# Side-chain swaps in a nanobody against a DNA ligase BRCT domain

A protein surface made of short loops and the end of a helix poses an awkward chemical problem. Its exposed peptide groups, serines and lysines are well solvated, and a binder must compensate for the water it displaces. The site considered here, on the BRCT domain of DNA ligase from Mycoplasmopsis agalactiae, mixes such groups with tyrosine rings. All structures and binding effects described below are inferred by computation rather than observed.

Target sequence: VISTILSGYTFVITGVLSEPRSHFVKLIEEHSGNVSSAISSKTSYLLAGSDAGSKLEKAYKTGTKVINEEQFYDLIKQ

Starting nanobody: QVQLQESGGGLVQAGGSLRLSCAASERLPSDATYGWYRQAPGKEREFVATIHGETFTFYADSVKGRFTISRDNAKNTVYLQMNSLKPEDTAVYYCAAFVPGIGGRADYWGQGTQVTVSS

This is the structural model for those sequences.
């Protein structure tokens, strides 16, 4: 665990990103965040790559904030 | 703590237009999203439109091309412009705001405003 900057935040990851999904899971967990497989009211952000599919549509419908990789890296910067 | 107040509802004939407004009691963070939802009597609440950030919008298929969501950050207000209204658009329309945060997100809902479209 490197920091607590994402403590209490839950992410769902979808689509094709610049690195494997496990890379982003590790980053999130190293900063004390959580990863879930499904969007719910407990989801803080959807981290969406290209080809994001039905989870992107669900996020838009339910008001879950969608972020890209650049925005994700901005969250973990100090 | 955020209070949302809808206005602009009423009775309108089919083919007509209405503009709904949703005023927030305080400025929400830039990563908050706003949405409009509606509920007809005896039906479940259904999605109408959301706006993410300043300009990204997403609409239910049933309203696409007829309804437009927009926001005015200076006034802390979100709008729903409803054109070419149909009797099936009759419902109570609710404004919502969703703020990402610890434990998921904070959801804020307005009290709703009645829209009635007569034939």
């Amino acid at each position: 665990v490197i920091s607590t900057i994402l403590s209490g935040y839950t992410f769902v990851i979808t689509g094709v990103l610049s690195e494997p999904r496990s890379h982003f899971v590790k980053l999130i967990e190293e900063h004390s965040g959580n990863v879930s497989s499904a969007i719910s009211s407990k989801t803080s952000y959807l981290l969406a790559g290209s080809d994001a599919g039905s989870k992107l549509e669900k996020a838009y419908k339910t008001g879950t904030k969608v972020i890209n990789e650049e925005q994700f890296y901005d969250l973990i910067k100090q | 703590q955020v209070q949302l107040q809808e206005s602009g509802g009423g009775l309108v004939q089919a083919g007509g237009s209405l503009r709904l407004s949703c005023a927030a009691s305080e400025r929400l963070p830039s990563d908050a999203t706003y949405g409009w939802y509606r509920q007809a009597p005896g039906k479940e609440r259904e999605f109408v439109a959301t706006i993410h950030g300043e300009t990204f919008t997403f609409y239910a298929d049933s309203v696409k091309g007829r309804f437009t969501i927009s926001r005015d950050n200076a006034k802390n207000t979100v709008y729903l412009q409803m054109n070419s209204l149909k009797p099936e658009d009759t419902a109570v329309y609710y404004c919502a705001a969703f703020v990402p945060g610890i434990g998921g997100r904070a959801d804020y809902w307005g009290q709703g405003t009645q829209v009635t479209v007569s034939s």

Residues are numbered sequentially along each chain, without an antibody numbering scheme. Each step modifies the reference, the best design so far, which is initially the starting nanobody.

## Phenylalanine 98 to leucine

Phe98, in the binder's CDR3, rests against target Gly63. When leucine is introduced, predicted binding declines sharply, and no reliable pose emerges. Glycine leaves its backbone exposed, and a flat ring probably covers it better than a shorter, branched chain.

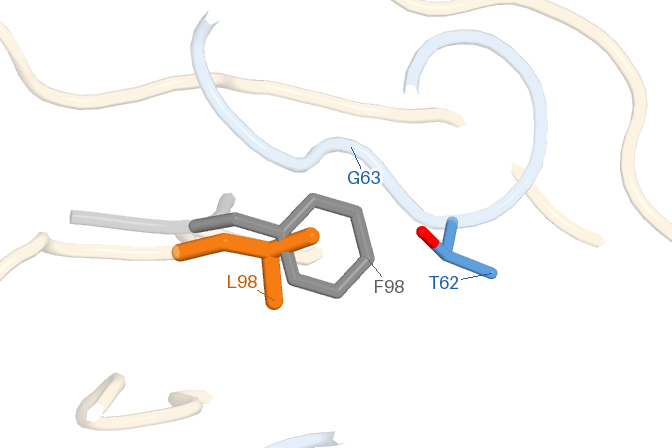
Phenylalanine 98 to leucine beside target Thr62 and Gly63, with the old side chain gray, the new one orange and target residues blue. These views use one predicted model apiece and draw its polar contacts as dashes; the text follows the consensus of the predictions, so the two can differ.

## Histidine 52 to threonine and phenylalanine 98 to glutamine

His52 in CDR2 lies against target Tyr60, hydrogen-bonds to its backbone and, like binder Phe98, covers target Gly63. Swapped into the reference, threonine and glutamine severely impair modelled binding. The pose is uncertain. Losing both rings plausibly uncovers this patch, although the two effects cannot be separated.

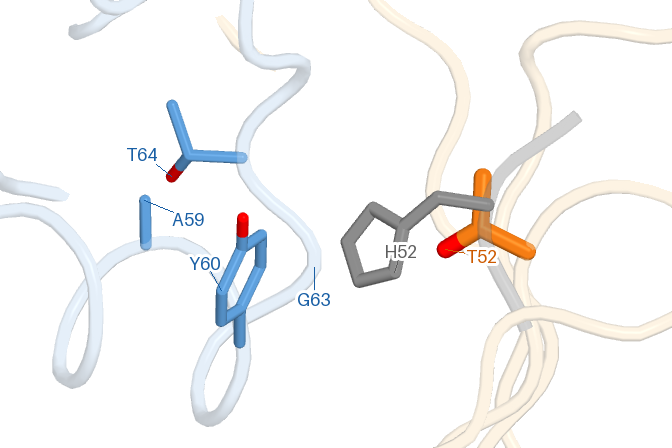
Histidine 52 to threonine, with target Ala59, Tyr60, Gly63 and Thr64.

## Glycine 101 to leucine

The backbone of CDR3 Gly101 hydrogen-bonds to target Ser44. For the leucine variant, binding is expected to deteriorate. No dependable pose is found, but a side chain may disturb the loop shape that this bond requires.

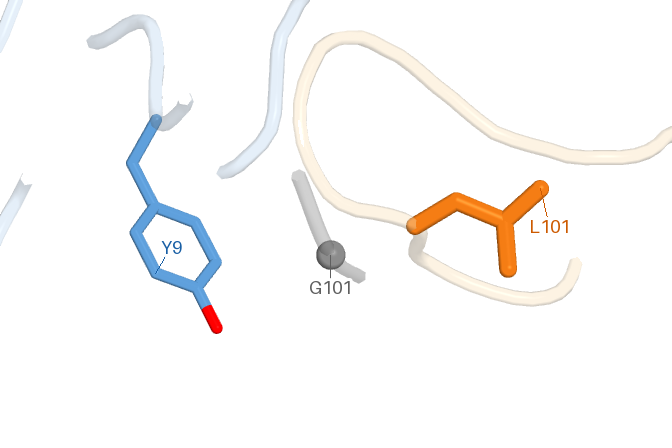
Glycine 101 to leucine, with target Tyr9.

## Glycine 101 to valine

When valine replaces the same glycine, the partner of target Ser44, computed binding declines. Val101 only grazes target Gly8 and Tyr9, and the hydrogen bond disappears. Binder Pro100 also leaves target Lys65, although binder Thr33 gains packing against target Gly63. Marginal nonpolar contact apparently cannot repay the disturbance to the loop.

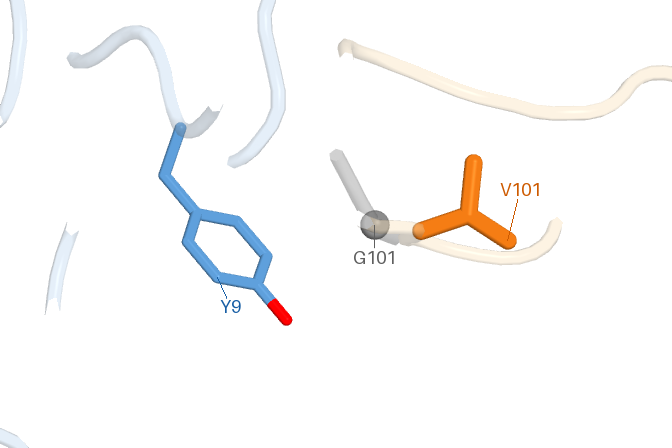
Glycine 101 to valine, with target Tyr9.

## Glycine 53 to histidine and glycine 103 to threonine

Gly53 in CDR2 has no persistent partner, whereas CDR3 Gly103 bonds backbone to backbone with target Gly8. Swapped in together, histidine and threonine impair predicted binding. The complex cannot be placed confidently; disruption of the backbone pairing is plausible, but either swap could be responsible.

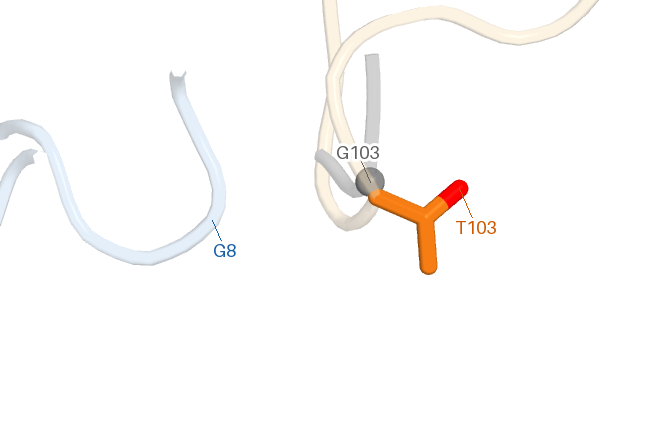
Glycine 103 to threonine, with target Gly8.

## Serine 30 to glutamate and isoleucine 102 to glycine

Ser30 in CDR1 makes no lasting contact, while CDR3 Ile102 lies on target Gly8 and Tyr9. For this double variant, binding is predicted to deteriorate. Glu30 finds no partner, and Gly102 merely brushes target Ser7, Gly8 and Tyr9. Binder Pro100 loses target Lys65 and binder Gly101 its hydrogen bond, despite new contacts from binder Thr33 and Gly104. Lost isoleucine packing is a likely cause, though it is not isolated.

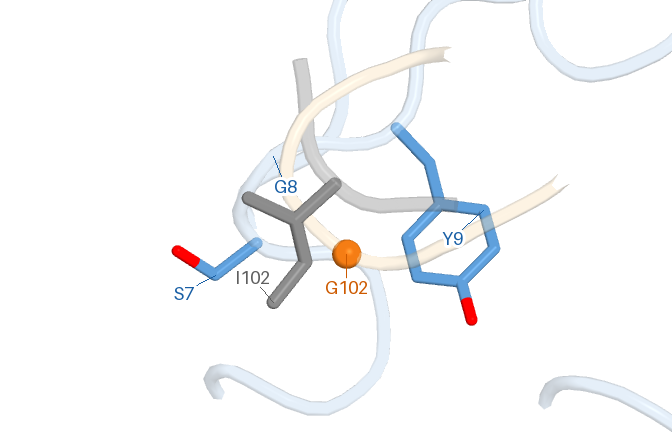
Isoleucine 102 to glycine, with target Ser7, Gly8 and Tyr9.

## Glycine 104 to alanine

Gly104 in CDR3 bonds through its backbone to target Ser44. When alanine is introduced, modelled binding declines, with no trustworthy pose. Even a methyl group may crowd this turn or restrict its backbone angles.

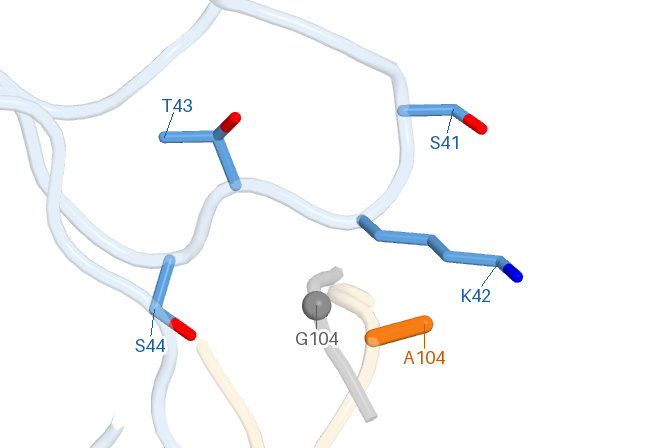
Glycine 104 to alanine, with target Ser41 through Ser44.

## Phenylalanine 98 to leucine and glycine 104 to serine

Binder Phe98 covers target Gly63, and binder Gly104 bonds to target Ser44. Swapped into the reference, leucine and serine greatly impair computed binding and leave the pose unresolved. The leucine alone is already very costly, so the serine's share is unknown.

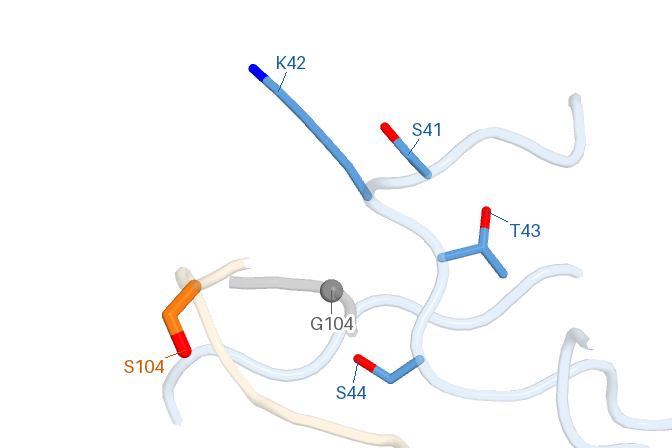
Glycine 104 to serine, laid onto the earlier design's pose, with target Ser41 through Ser44.

## Glycine 103 to serine

Binder Gly103 pairs with the backbone of target Gly8. For the serine variant, binding is expected to deteriorate. Ser103 scarcely reaches that glycine, whose backbone bond passes to binder Gly104. Binder Thr33 gains packing, but binder Asp31 and Pro100 lose target Lys65, and binder Gly101 loses target Ser44. A small side chain thus seems enough to shift the loop.

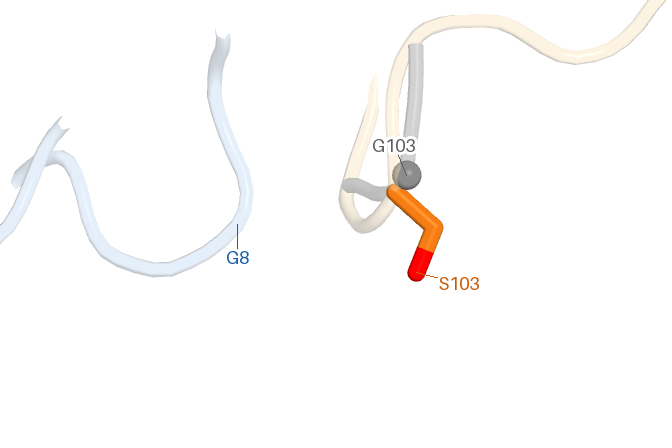
Glycine 103 to serine, with target Gly8.

## Threonine 33 to aspartate and glycine 101 to valine

Thr33 in CDR1 hydrogen-bonds to the backbone of target Gly63, and binder Gly101 to target Ser44. When aspartate and valine are introduced, predicted binding declines steeply, without a credible pose. The loss exceeds that from the valine alone, suggesting that a carboxylate is poorly accommodated against the target backbone.

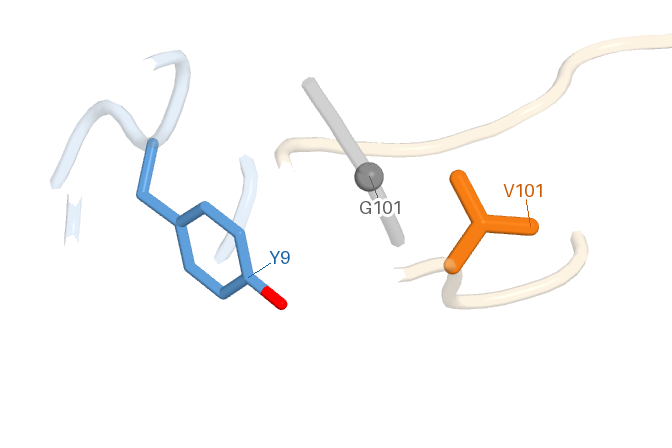
Glycine 101 to valine in the double variant, with target Tyr9.

## Threonine 50 to glutamate and phenylalanine 58 to aspartate

In CDR2, Thr50 bonds to the backbone of target Tyr60, and Phe58 lies across target Glu57, Tyr60 and Lys61. Swapped in together, the two acids severely impair modelled binding. No convincing pose remains. Charge burial, repulsion from target Glu57 and the loss of a ring and a hydroxyl could all contribute.

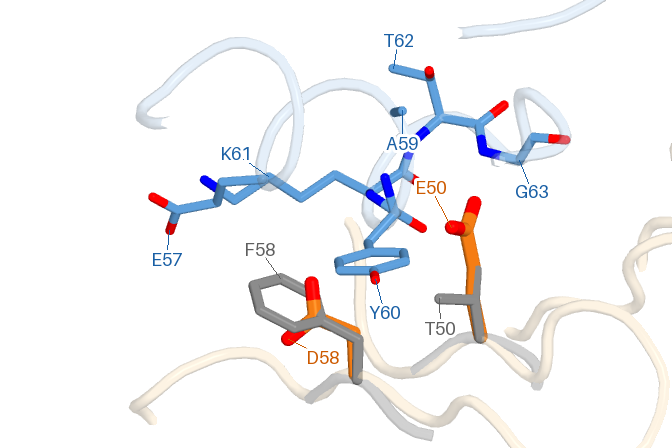
Threonine 50 to glutamate and phenylalanine 58 to aspartate, laid onto the earlier design's pose, with target Glu57, Tyr60 and Lys61.

## Threonine 50 to isoleucine

Here binder Thr50, bonded to the backbone of target Tyr60, changes alone. For the isoleucine variant, binding is predicted to deteriorate greatly, and the pose is undetermined. Isoleucine keeps the branching but is larger and lacks a hydroxyl, so this position probably needs a compact hydrogen-bond donor, which glutamate also fails to supply.

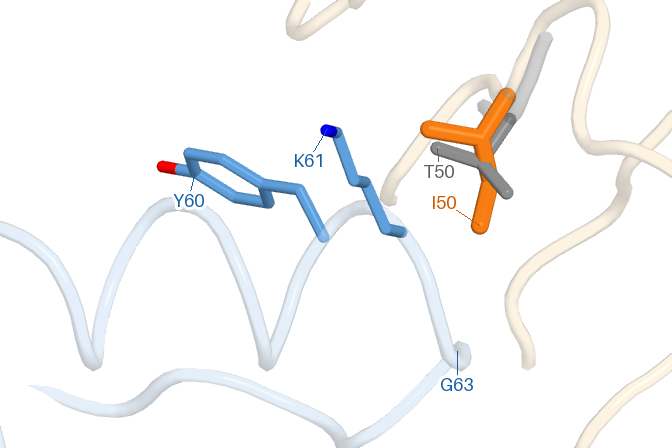
Threonine 50 to isoleucine, with target Tyr60, Lys61 and Gly63.

## Glycine 103 to proline

When proline replaces binder Gly103, the backbone partner of target Gly8, computed binding declines sharply. No reliable complex is obtained. Proline lacks an amide hydrogen and constrains the backbone, which may explain why it costs more than serine.

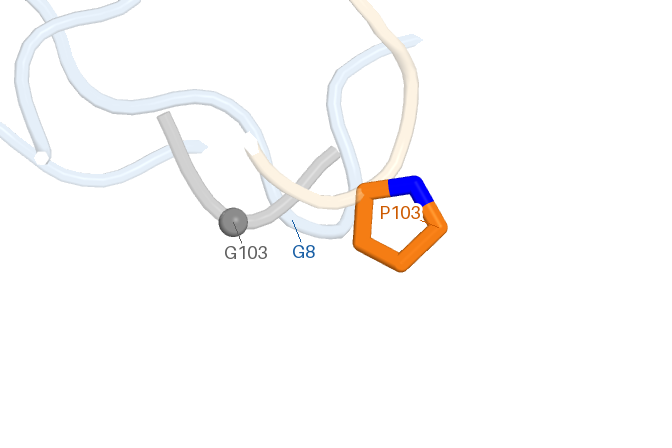
Glycine 103 to proline, laid onto the earlier design's pose, with target Gly8.

## Glycine 101 to alanine and glycine 103 to arginine

These binder glycines bond to target Ser44 and Gly8, respectively. Swapped into the reference, alanine and arginine impair predicted binding. Both bonds give way to glancing contacts. In CDR1, Asp31 loses its bond to target Tyr45, and Thr33 exchanges its bond to target Gly63 for packing. Altering CDR3 may therefore reseat other loops too.

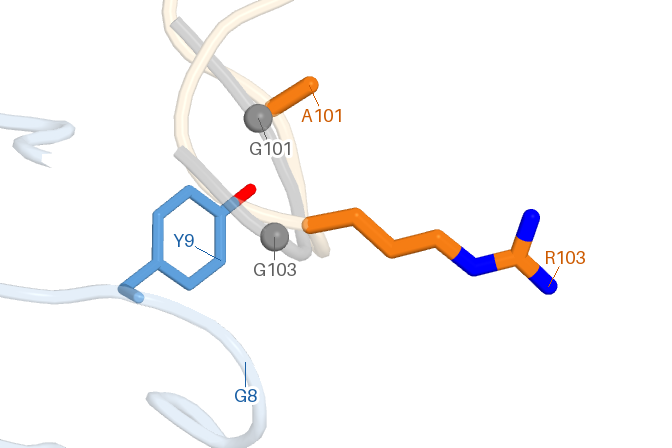
Glycine 101 to alanine and glycine 103 to arginine, with target Gly8 and Tyr9.

## Phenylalanine 58 to tyrosine

Binder Phe58 spans target Glu57, Tyr60 and Lys61. For the tyrosine variant, binding is expected to persist essentially unchanged, and the starting design remains the reference. Tyr58 keeps target Tyr60 and Lys61 but not Glu57, while binder Thr33 gains packing and binder Asp31 loses its hydrogen bond. The ring appears to be what matters, with no net benefit from the hydroxyl.

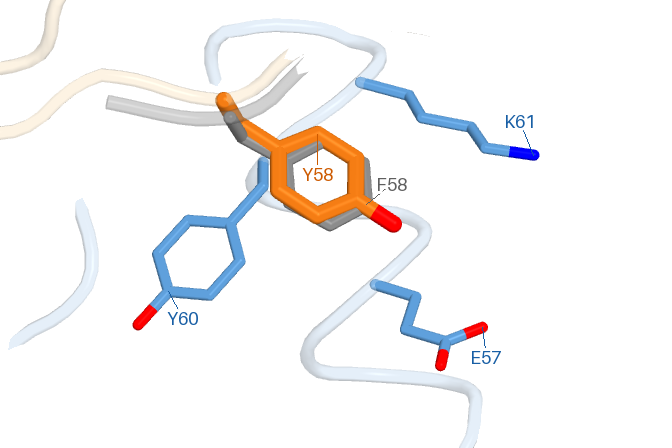
Phenylalanine 58 to tyrosine, with target Glu57, Tyr60 and Lys61.

## Threonine 33 to valine

Binder Thr33 hydrogen-bonds to the backbone of target Gly63. When valine is introduced, predicted binding improves, and this variant becomes the reference. Val33 nestles against target Gly63 and Lys65, while binder His52 loses its contact with that glycine. Valine has nearly the shape of threonine but sheds water more cheaply, so nonpolar packing plausibly outweighs the lost bond. This reading also fits the poor result with aspartate.

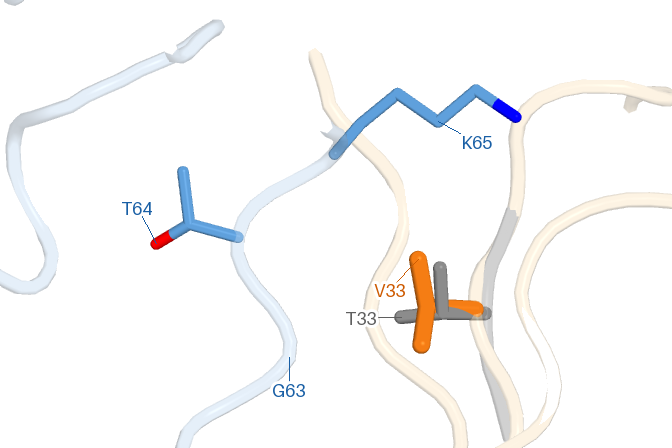
Threonine 33 to valine, with target Gly63, Thr64 and Lys65.

## Alanine 32 to asparagine and glycine 53 to aspartate

In the Val33 reference, CDR1 Ala32 has no stable contact, and CDR2 Gly53 only skims target Lys65. Swapped in together, asparagine and aspartate boost modelled binding, and both are retained. Asp53 forms a salt bridge with target Lys65, whereas Asn32 remains unengaged. Binder Arg105 gains packing against target Gly63, and binder Gly104 loses its bond to target Ser44. Charge pairing is an attractive explanation, but neither swap is tested alone.

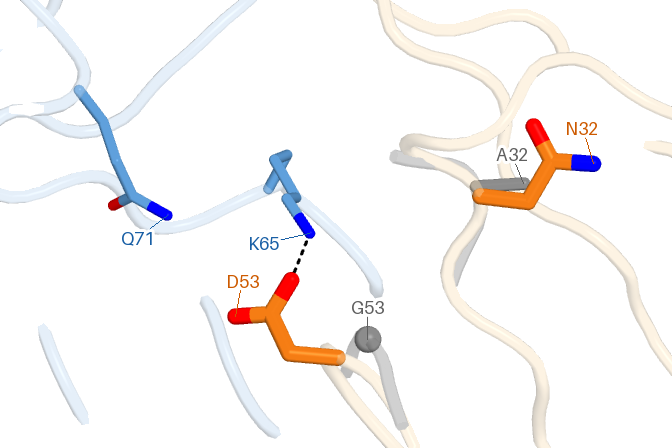
Glycine 53 to aspartate and alanine 32 to asparagine, with target Lys65 and Gln71.

## The resulting design and the preferences of the site

The best design combines alanine 32 to asparagine, threonine 33 to valine and glycine 53 to aspartate. Its interface is confidently modelled, and it is predicted to bind far better than the starting nanobody.

Final sequence: QVQLQESGGGLVQAGGSLRLSCAASERLPSDNVYGWYRQAPGKEREFVATIHDETFTFYADSVKGRFTISRDNAKNTVYLQMNSLKPEDTAVYYCAAFVPGIGGRADYWGQGTQVTVSS

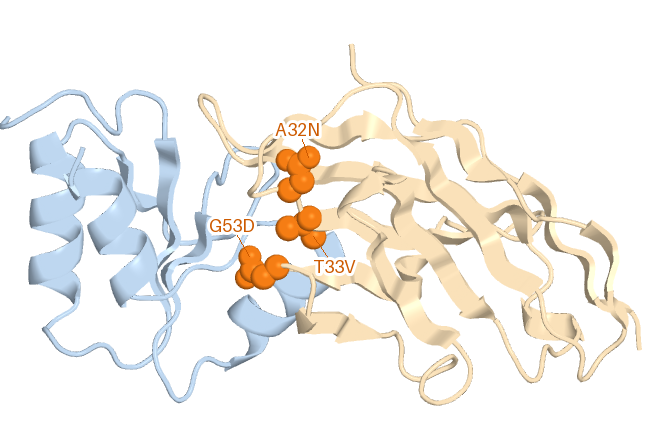
The final complex, with the target pale blue, the binder pale orange and the changed side chains as orange spheres.

The predictions favor aromatic cover over the target's helix end, with binder Phe47, His52, Phe56 and Phe58 around target Tyr60 and Lys61, and binder Phe98 on target Gly63. Tyrosine serves about equally at position 58. Binder Thr50 and Tyr37 supply hydrogen bonds to the helix backbone, although Tyr37, like Phe47 and Phe56, is never varied. Near target Lys65, the favored design has a small nonpolar residue at binder position 33 and an acid at 53, the latter accompanied by Asn32.

In CDR3, the predictions favor glycine at 101, 103 and 104, letting the backbone approach target Gly8 and Ser44 while binder Pro100 and Ile102 provide packing. They disfavor side chains at those glycines, removal of the interface rings, a larger residue at 50, and acids facing the target's helix end from positions 33, 50 or 58.